Substitutions in a minibinder against ribosomal protein L17

The starting design is a 90-residue helical minibinder set against 50S ribosomal protein L17 from an unclassified Candidatus Gracilibacteria. All structures and binding effects here are model predictions, not experimental findings.

Target: MRHRVKKNLHFKGKDQAHRKSVVRSLVGSFFENGSLVTTNKRAFAIVGIIDRLIEVAKGPTTEYNKIRYITPEVFTEAASRAVMVIAPNYMDRHGGYTRITPLKYRMGDGALLVKLELV

Starting design: GEEEEARLRALVQAKFDEIMNRLRYYGRNAPIDDEVILKIWAVFLDDDEEDDELLGEAGVQAYIAYMQRRMAKVDEIVAEAARRAARRAQ

Computed backbone of the complex, before any changes:
């Protein structure tokens, strides 16, 4: 049984900036395409921010404030506009805007691919 | 065979559904912001693992147990975020 060496869990320095960039890229791609094929670990790591961005877009504030809030989380204005287009479809739902479906069963760390998609 | 693969897929899907339901509960009842997301990302992002693949039912069960341990850490992170939010509301 192999013990994993922990890396920087404080989210400081280079590893934190890289991880943040990866997260934003995945979230942006998800919203632009309505789905994302990725590893199960990555999918579970980002579902919370996906839900939060949809909640922001559903909220009572102005479109300007919504876009100002969302754009840093998805890197592109195109992706933030995609969130704004998507959110009205979920006004009757109370969170949980995504589903994760397994695509491959190669067992190992992060080898399990999943499809993350809007419900 | 085909029945065995279908059974293993169902086990994995049931675990995914359980985890998603818990995350949905958190999304309704706890703040999830950049700091929380980065902590959750760190729980799921491991160093490259060079462990042998475990195949079949035993491998799936080991993976499910591994994911349960990771979710326990997520539960703690979310609980802490909720306590921080409650203090700010006071």
């Amino acid at each position: 049984m192999r013990h994993r060496v922990k890396k920087n869990l404080h989210f400081k320095g280079k590893d934190q900036a890289h991880r943040k960039s990866v997260v934003r890229s995945l979230v942006g791609s998800f919203f632009e395409n309505g789905s994302l094929v990725t590893t199960n670990k990555r999918a579970f790591a980002i579902v919370g921010i996906i839900d939060r961005l949809i909640e922001v877009a559903k909220g009572p504030t102005t479109e300007y404030n919504k876009i100002r809030y969302i754009t840093p989380e998805v890197f592109t204005e195109a992706a933030s506009r995609a969130v704004m287009v998507i959110a009205p479809n979920y006004m009757d739902r109370h969170g949980g805007y995504t589903r994760i479906t397994p695509l491959k069963y190669r067992m190992g760390d992060g080898a399990l691919l999943v499809k993350l998609e809007l419900v | 065979g085909e029945e065995e693969e279908a059974r293993l897929r169902a086990l994995v899907q049931a675990k995914f559904d359980e985890i998603m339901n818990r995350l949905r509960y958190y999304g309704r009842n706890a703040p999830i912001d950049d700091e929380v997301i980065l902590k959750i990302w760190a729980v799921f992002l491991d160093d490259d693992e060079e462990d042998d693949e475990l195949l079949g039912e035993a491998g799936v069960q080991a993976y499910i147990a591994y994911m349960q341990r990771r979710m326990a850490k997520v539960d703690e992170i979310v609980a802490e975020a909720a306590r921080r939010a409650a203090r700010r509301a006071q």

The binder's first helix lies across a target sheet and a neighbouring helix, with binder F16 among target F44, I100, P102, L112 and V114. The second helix brings binder I37, L38 and W41 against a helical surface that includes target R19, K20, A45 and I49. From the third, binder Y63 hydrogen-bonds to target N40. Each variant is compared with the parent, the best design so far, and its substitutions carry forward only if it becomes the new parent.

After F16Y/E50D/D51K, predicted binding of the target deteriorates. Binder E50 and D51 have no steady partners in the parent, whereas F16 fills a nonpolar pocket where an added hydroxyl may be costly. The variant has no reliable placement, and the three effects cannot be separated.

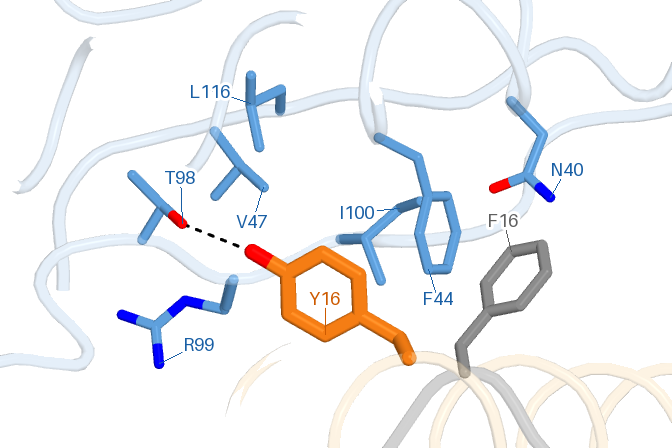
F16Y near target F44, V47 and I100, with the old side chain gray, the new one orange and target residues blue. These views use one predicted model apiece and draw its polar contacts as dashes; the description keeps to bonds found in a majority of the models.

The I37E variant is expected to bind far more strongly, and it becomes the parent. Binder I37 rests against target I49, while glutamate forms a salt bridge with target R52. The binder shifts, pairing its D47 with target K41 and moving its D34 away from the like charge of target E73. Better charge matching probably underlies the gain.

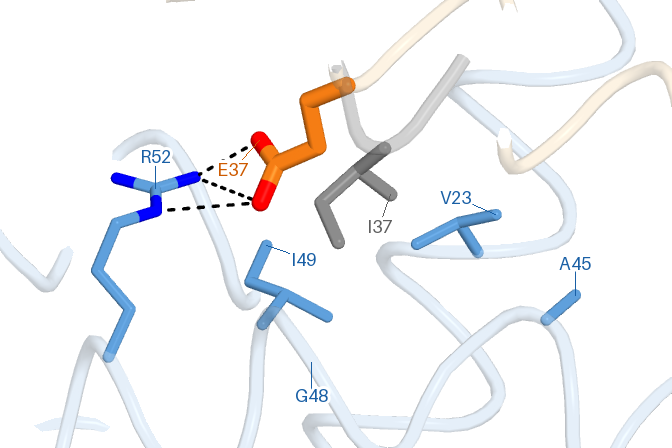
I37E beside target G48, I49 and R52.

The E37A variant looks, in the model, like a much worse binder than the parent. Alanine cannot keep the salt bridge to target R52 and offers little packing in exchange, which may be why no dependable pose emerges.

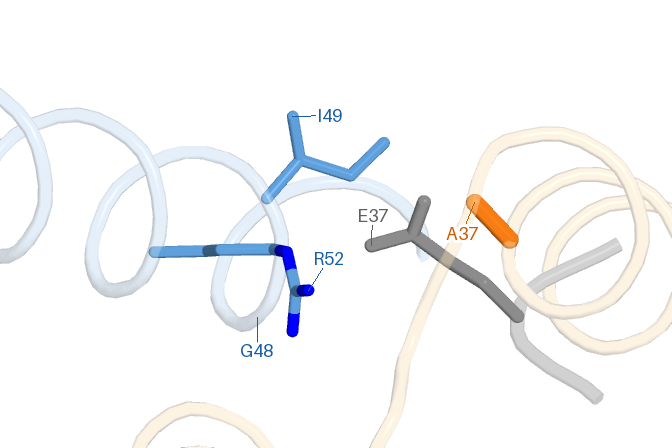
E37A with target G48, I49 and R52.

On this prediction, R9K would leave binding about the same. Binder R9 hydrogen-bonds to the target backbone at P102 and L103 and contacts target Y105, whereas lysine only leans on P102. Those extra contacts appear dispensable.

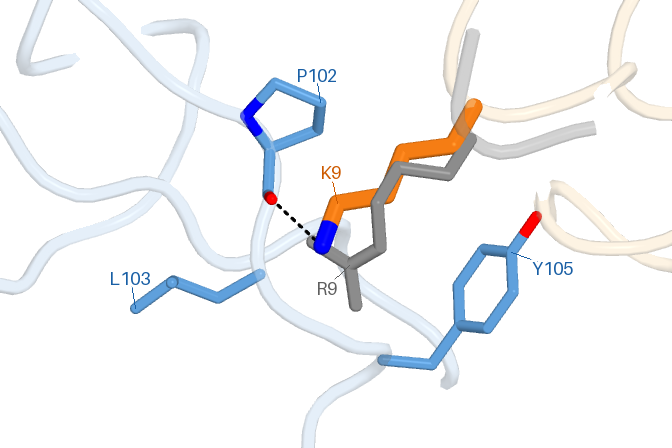
R9K near target P102, L103 and Y105.

With R24K, the computed hold on the target is much looser. Binder R24 lies against target G96 and hydrogen-bonds to the backbone of target T98. The lysine variant cannot be placed reliably, and the contacts alone do not explain so large a penalty.

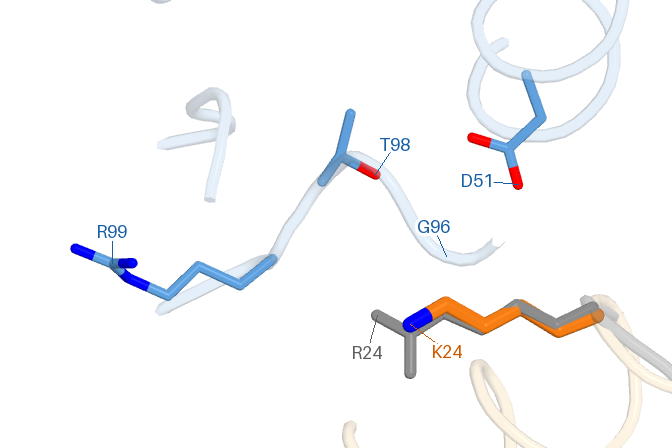
R24K overlaid on the parent's pose, near target D51, G96 and T98.

Once F16G is introduced, the design becomes a far weaker binder in the model, with no clear pose. Glycine removes the ring from the pocket around target F44, I100 and V114, probably leaving a cavity, and may also loosen the binder's first helix.

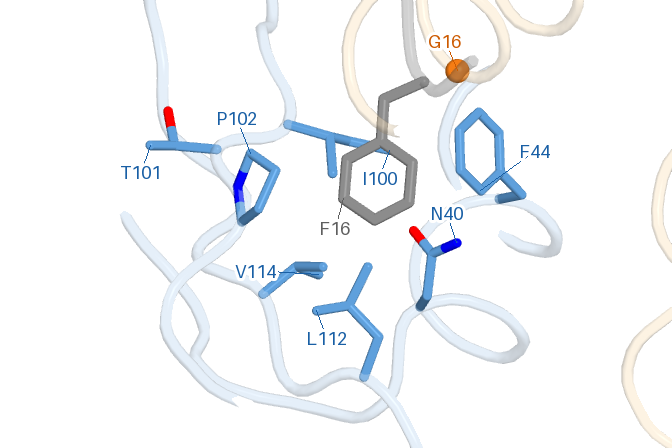
F16G among target F44, I100, P102, L112 and V114.

After F16W/L38Y/D52N, predicted binding deteriorates sharply and the pose is uncertain. In the parent, F16 fills its pocket, L38 meets target Q16 and K20, and D52 has no regular partner. Either larger side chain could crowd the interface, but neither is tested alone.

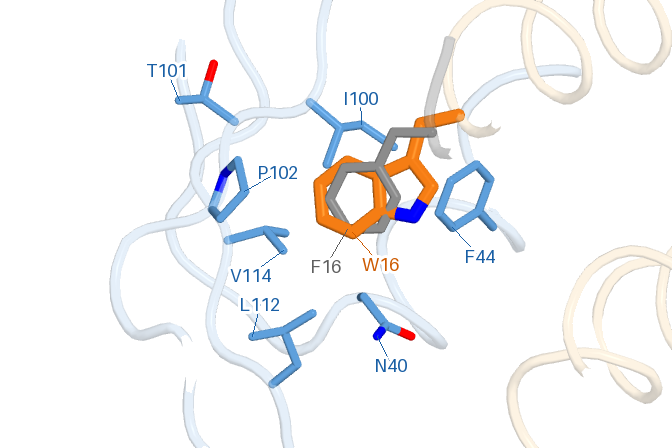
F16W among target F44, I100, L112 and V114.

The L45R variant is expected to bind much more weakly than the parent. Binder L45 sits against target R19, R42 and A45. Another arginine here would plausibly be repelled, and no convincing complex forms in the model.

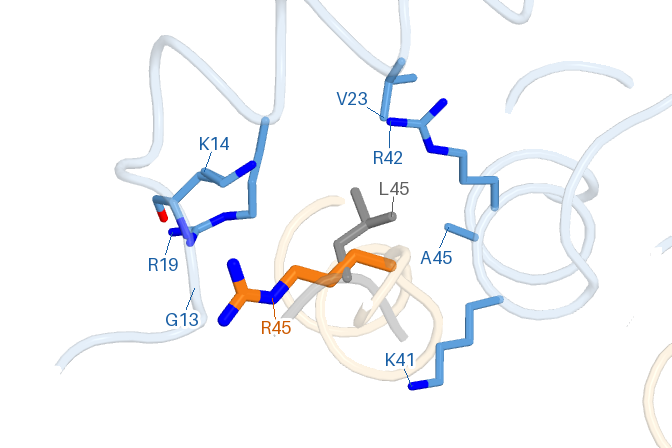
L45R overlaid on the parent's pose, near target R19, R42 and A45.

The L8P variant looks like a far worse binder in the prediction, which settles on no trustworthy pose. Binder L8 only grazes target Y105, so the likelier cause lies within the binder: proline lacks the backbone amide hydrogen that the first helix needs.

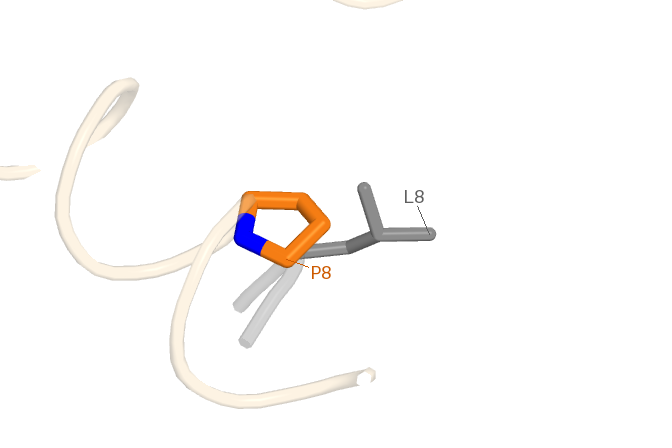
L8P, with no target residue close enough to draw.

On this prediction, I19M would make little difference to binding. Isoleucine and methionine both rest against target F44, suggesting that either hydrophobic shape serves.

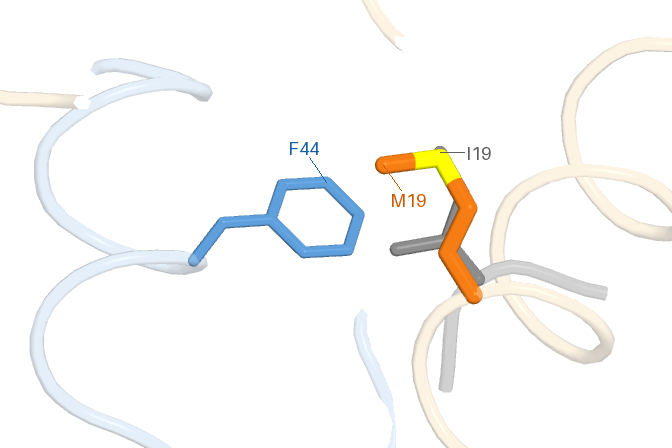
I19M beside target F44.

With W41V, the computed hold on the target is much tighter, and this variant becomes the parent. Binder W41 contacts target K20, V23 and I49 and hydrogen-bonds to the backbone of target A45. Valine sits against target R19 and A45, and binder E37 now also reaches target I49, although binder R9 stops leaning on target Y105. A compact side chain may let the second helix seat more comfortably.

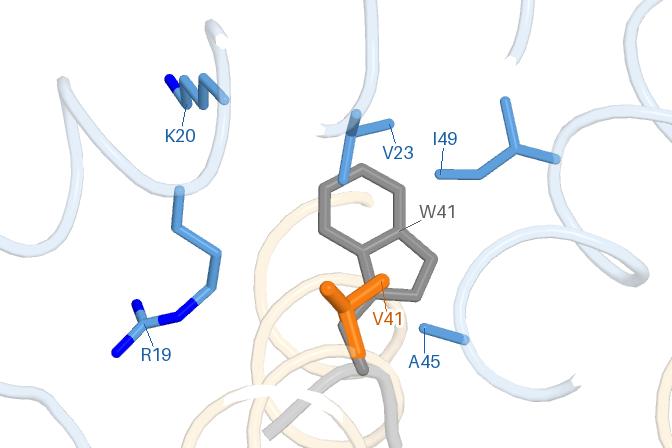
W41V among target R19, K20, V23, A45 and I49.

Once R24A/D51E/Y63F is introduced, the design becomes a tighter predicted binder and takes over as parent. Binder A24 gives up close contact with target G95 and G96 but removes a positive charge near target R93. Where binder D51 only skims the surface, the longer E51 hydrogen-bonds to target N40 and the backbone of target L112, and lies along target K41. Binder F63 loses the hydrogen bond to target N40 but stays against it and L112. Less repulsion and better reach may both help, though no substitution can be credited alone.

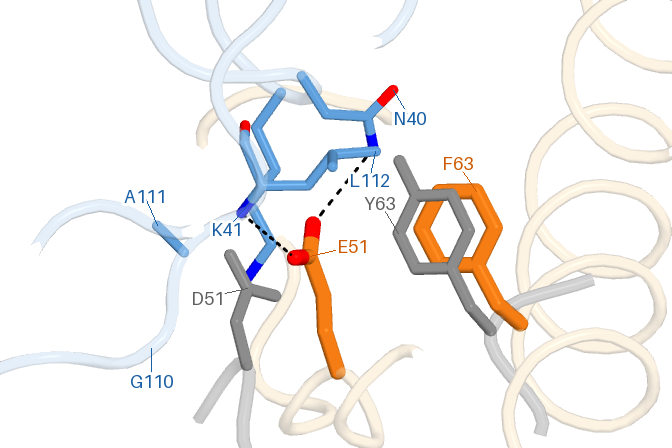
D51E/Y63F near target N40, K41 and L112.

After L45A, predicted binding remains comparable. Leucine's packing against target R19, R42 and A45 dwindles to glancing contact, and binder M67 leaves target N40. Bulk at binder position 45 seems to matter little, which fits charge being the problem with arginine.

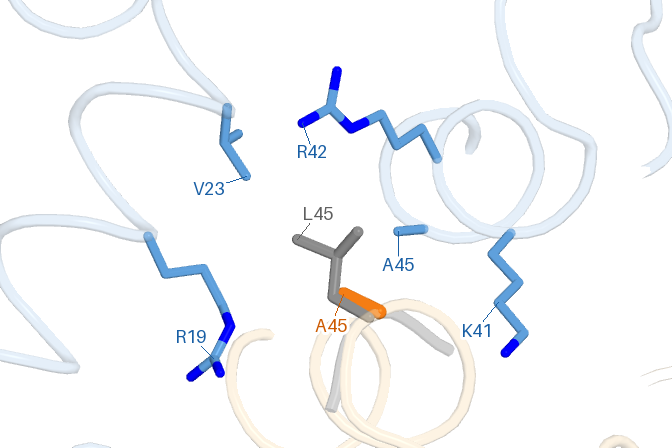
L45A near target R19, K41, R42 and A45.

The L54R variant is expected to bind on par with the parent. Binder L54, in a loop, lies against target Y105 and L112, while arginine merely brushes Y105. That packing apparently contributes little.

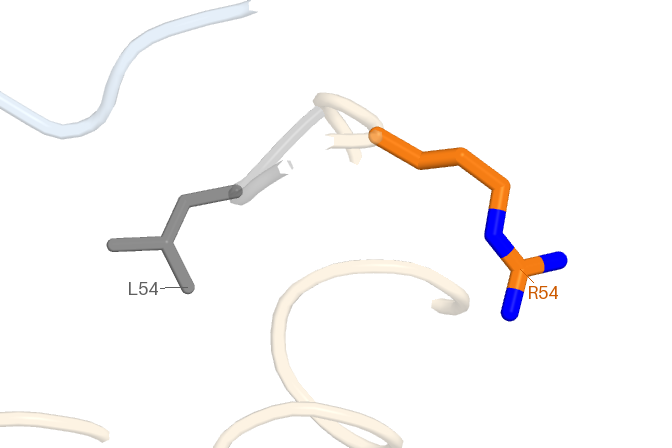
L54R, with the parent overlaid on the variant's pose and no target residue near enough to draw.

The R28Q/E37I/L45N variant looks much worse than the parent in the model, and its placement is unresolved. It replaces binder R28, which hydrogen-bonds to the backbone of target H94, and removes the E37 charge that pairs with target R52. Earlier variants make that salt bridge a likely factor, though glutamine or asparagine may add to the loss.

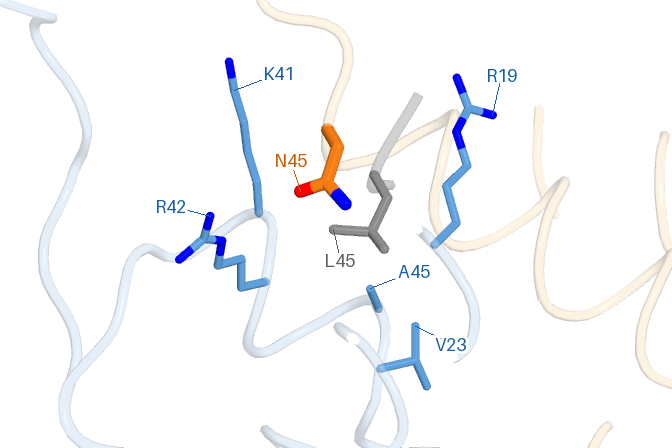
L45N near target R19, R42 and A45.

On this prediction, V41L would make binding far weaker. Leucine keeps target A45 but trades target R19 for V23, and the binder moves. Binder M20 loses target F44, binder M67 loses target N40, and binder R28 loses its hydrogen bond to target H94. Like tryptophan, leucine may be too large for the best seating.

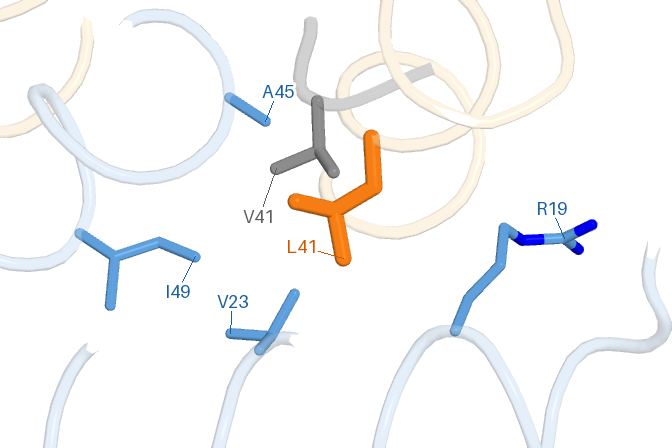
V41L among target R19, V23, A45 and I49.

With F44L/D46H/E50D, the computed hold is much looser. Binder L44 still meets target F44 and A45, and binder position 50 remains without a steady partner. Binder H46 only brushes target K41, giving up aspartate's salt bridge to target R19 and its contacts with target K12. Losing that acid is a plausible cause, but it is not isolated.

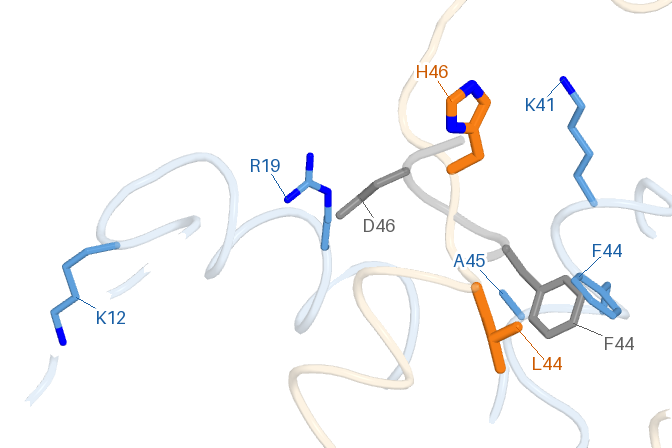
F44L/D46H near target K12, R19, K41, F44 and A45.

Once Q13K/F16Q/D47V is introduced, the design becomes a much weaker predicted binder. Binder K13 keeps the hydrogen bond to the backbone of target I100. Binder Q16 hydrogen-bonds to target N40 but lacks the ring's contacts with target P102, L112 and V114, and binder V47 drops the salt bridge to target K41. An underfilled pocket and a lost charge pair may share the cost.

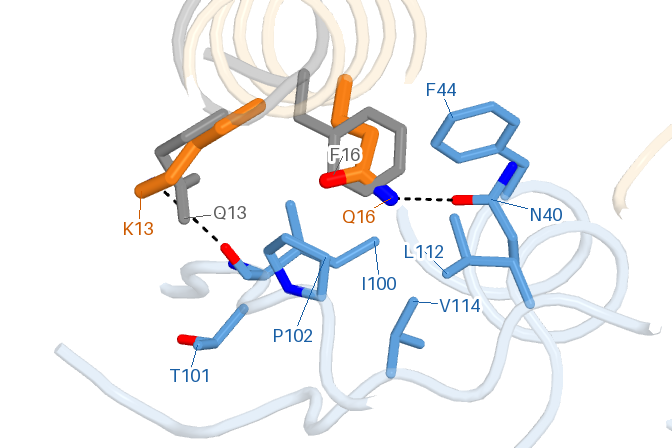
Q13K/F16Q near target N40, F44, I100 and P102.

After Q13G, predicted binding deteriorates greatly, and no credible pose remains. Binder Q13 lies against target R99 and hydrogen-bonds to the backbone of target I100. Glycine removes that side chain and may also destabilize the helix.

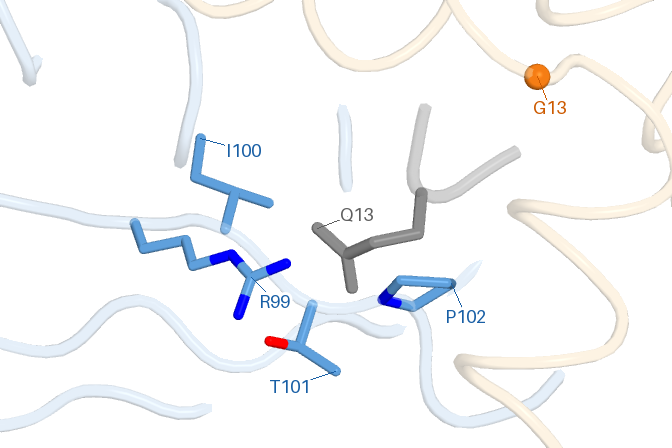
Q13G overlaid on the parent's pose, near target R99, I100 and P102.

The best design overall carries R24A/I37E/W41V/D51E/Y63F. It is predicted to bind far better than the start, with a confidently modelled interface.

Final design: GEEEEARLRALVQAKFDEIMNRLAYYGRNAPIDDEVELKIVAVFLDDDEEEDELLGEAGVQAFIAYMQRRMAKVDEIVAEAARRAARRAQ

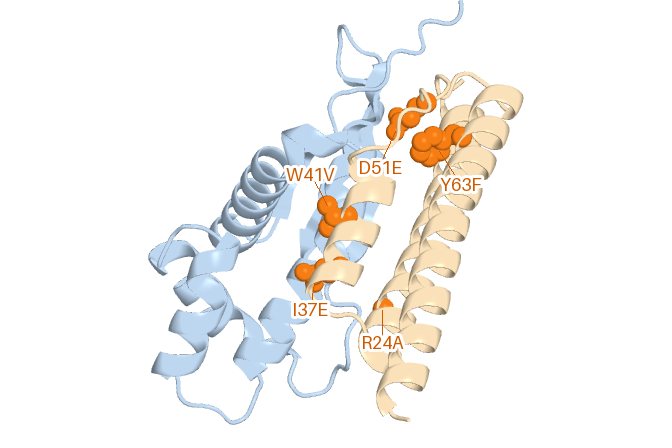
The final complex, with the target pale blue, the binder pale orange and side chains that differ from the start as orange spheres.

The predictions favor a binder with a fitted hydrophobic centre and acids facing the target's basic residues. On the first helix, they favor phenylalanine at binder position 16, in the pocket around target F44 and I100, supported by binder M20 and by binder Q13 reaching the target backbone. On the second, they favor glutamate at 37, opposite target R52, and a compact valine at 41, against target A45. In the loop, binder D46 and D47 pair with target R19 and K41, and binder E51 bonds to target N40, though the evidence for these acids, as for binder A24 and F63, comes only from combined substitutions.

Binder positions 9, 19, 45 and 54 tolerate lysine, methionine, alanine and arginine, respectively. The predictions disfavor proline at binder position 8, glycine at 13 or 16, lysine at 24, alanine or isoleucine at 37, leucine or tryptophan at 41, and arginine at 45 beside the target's own arginines.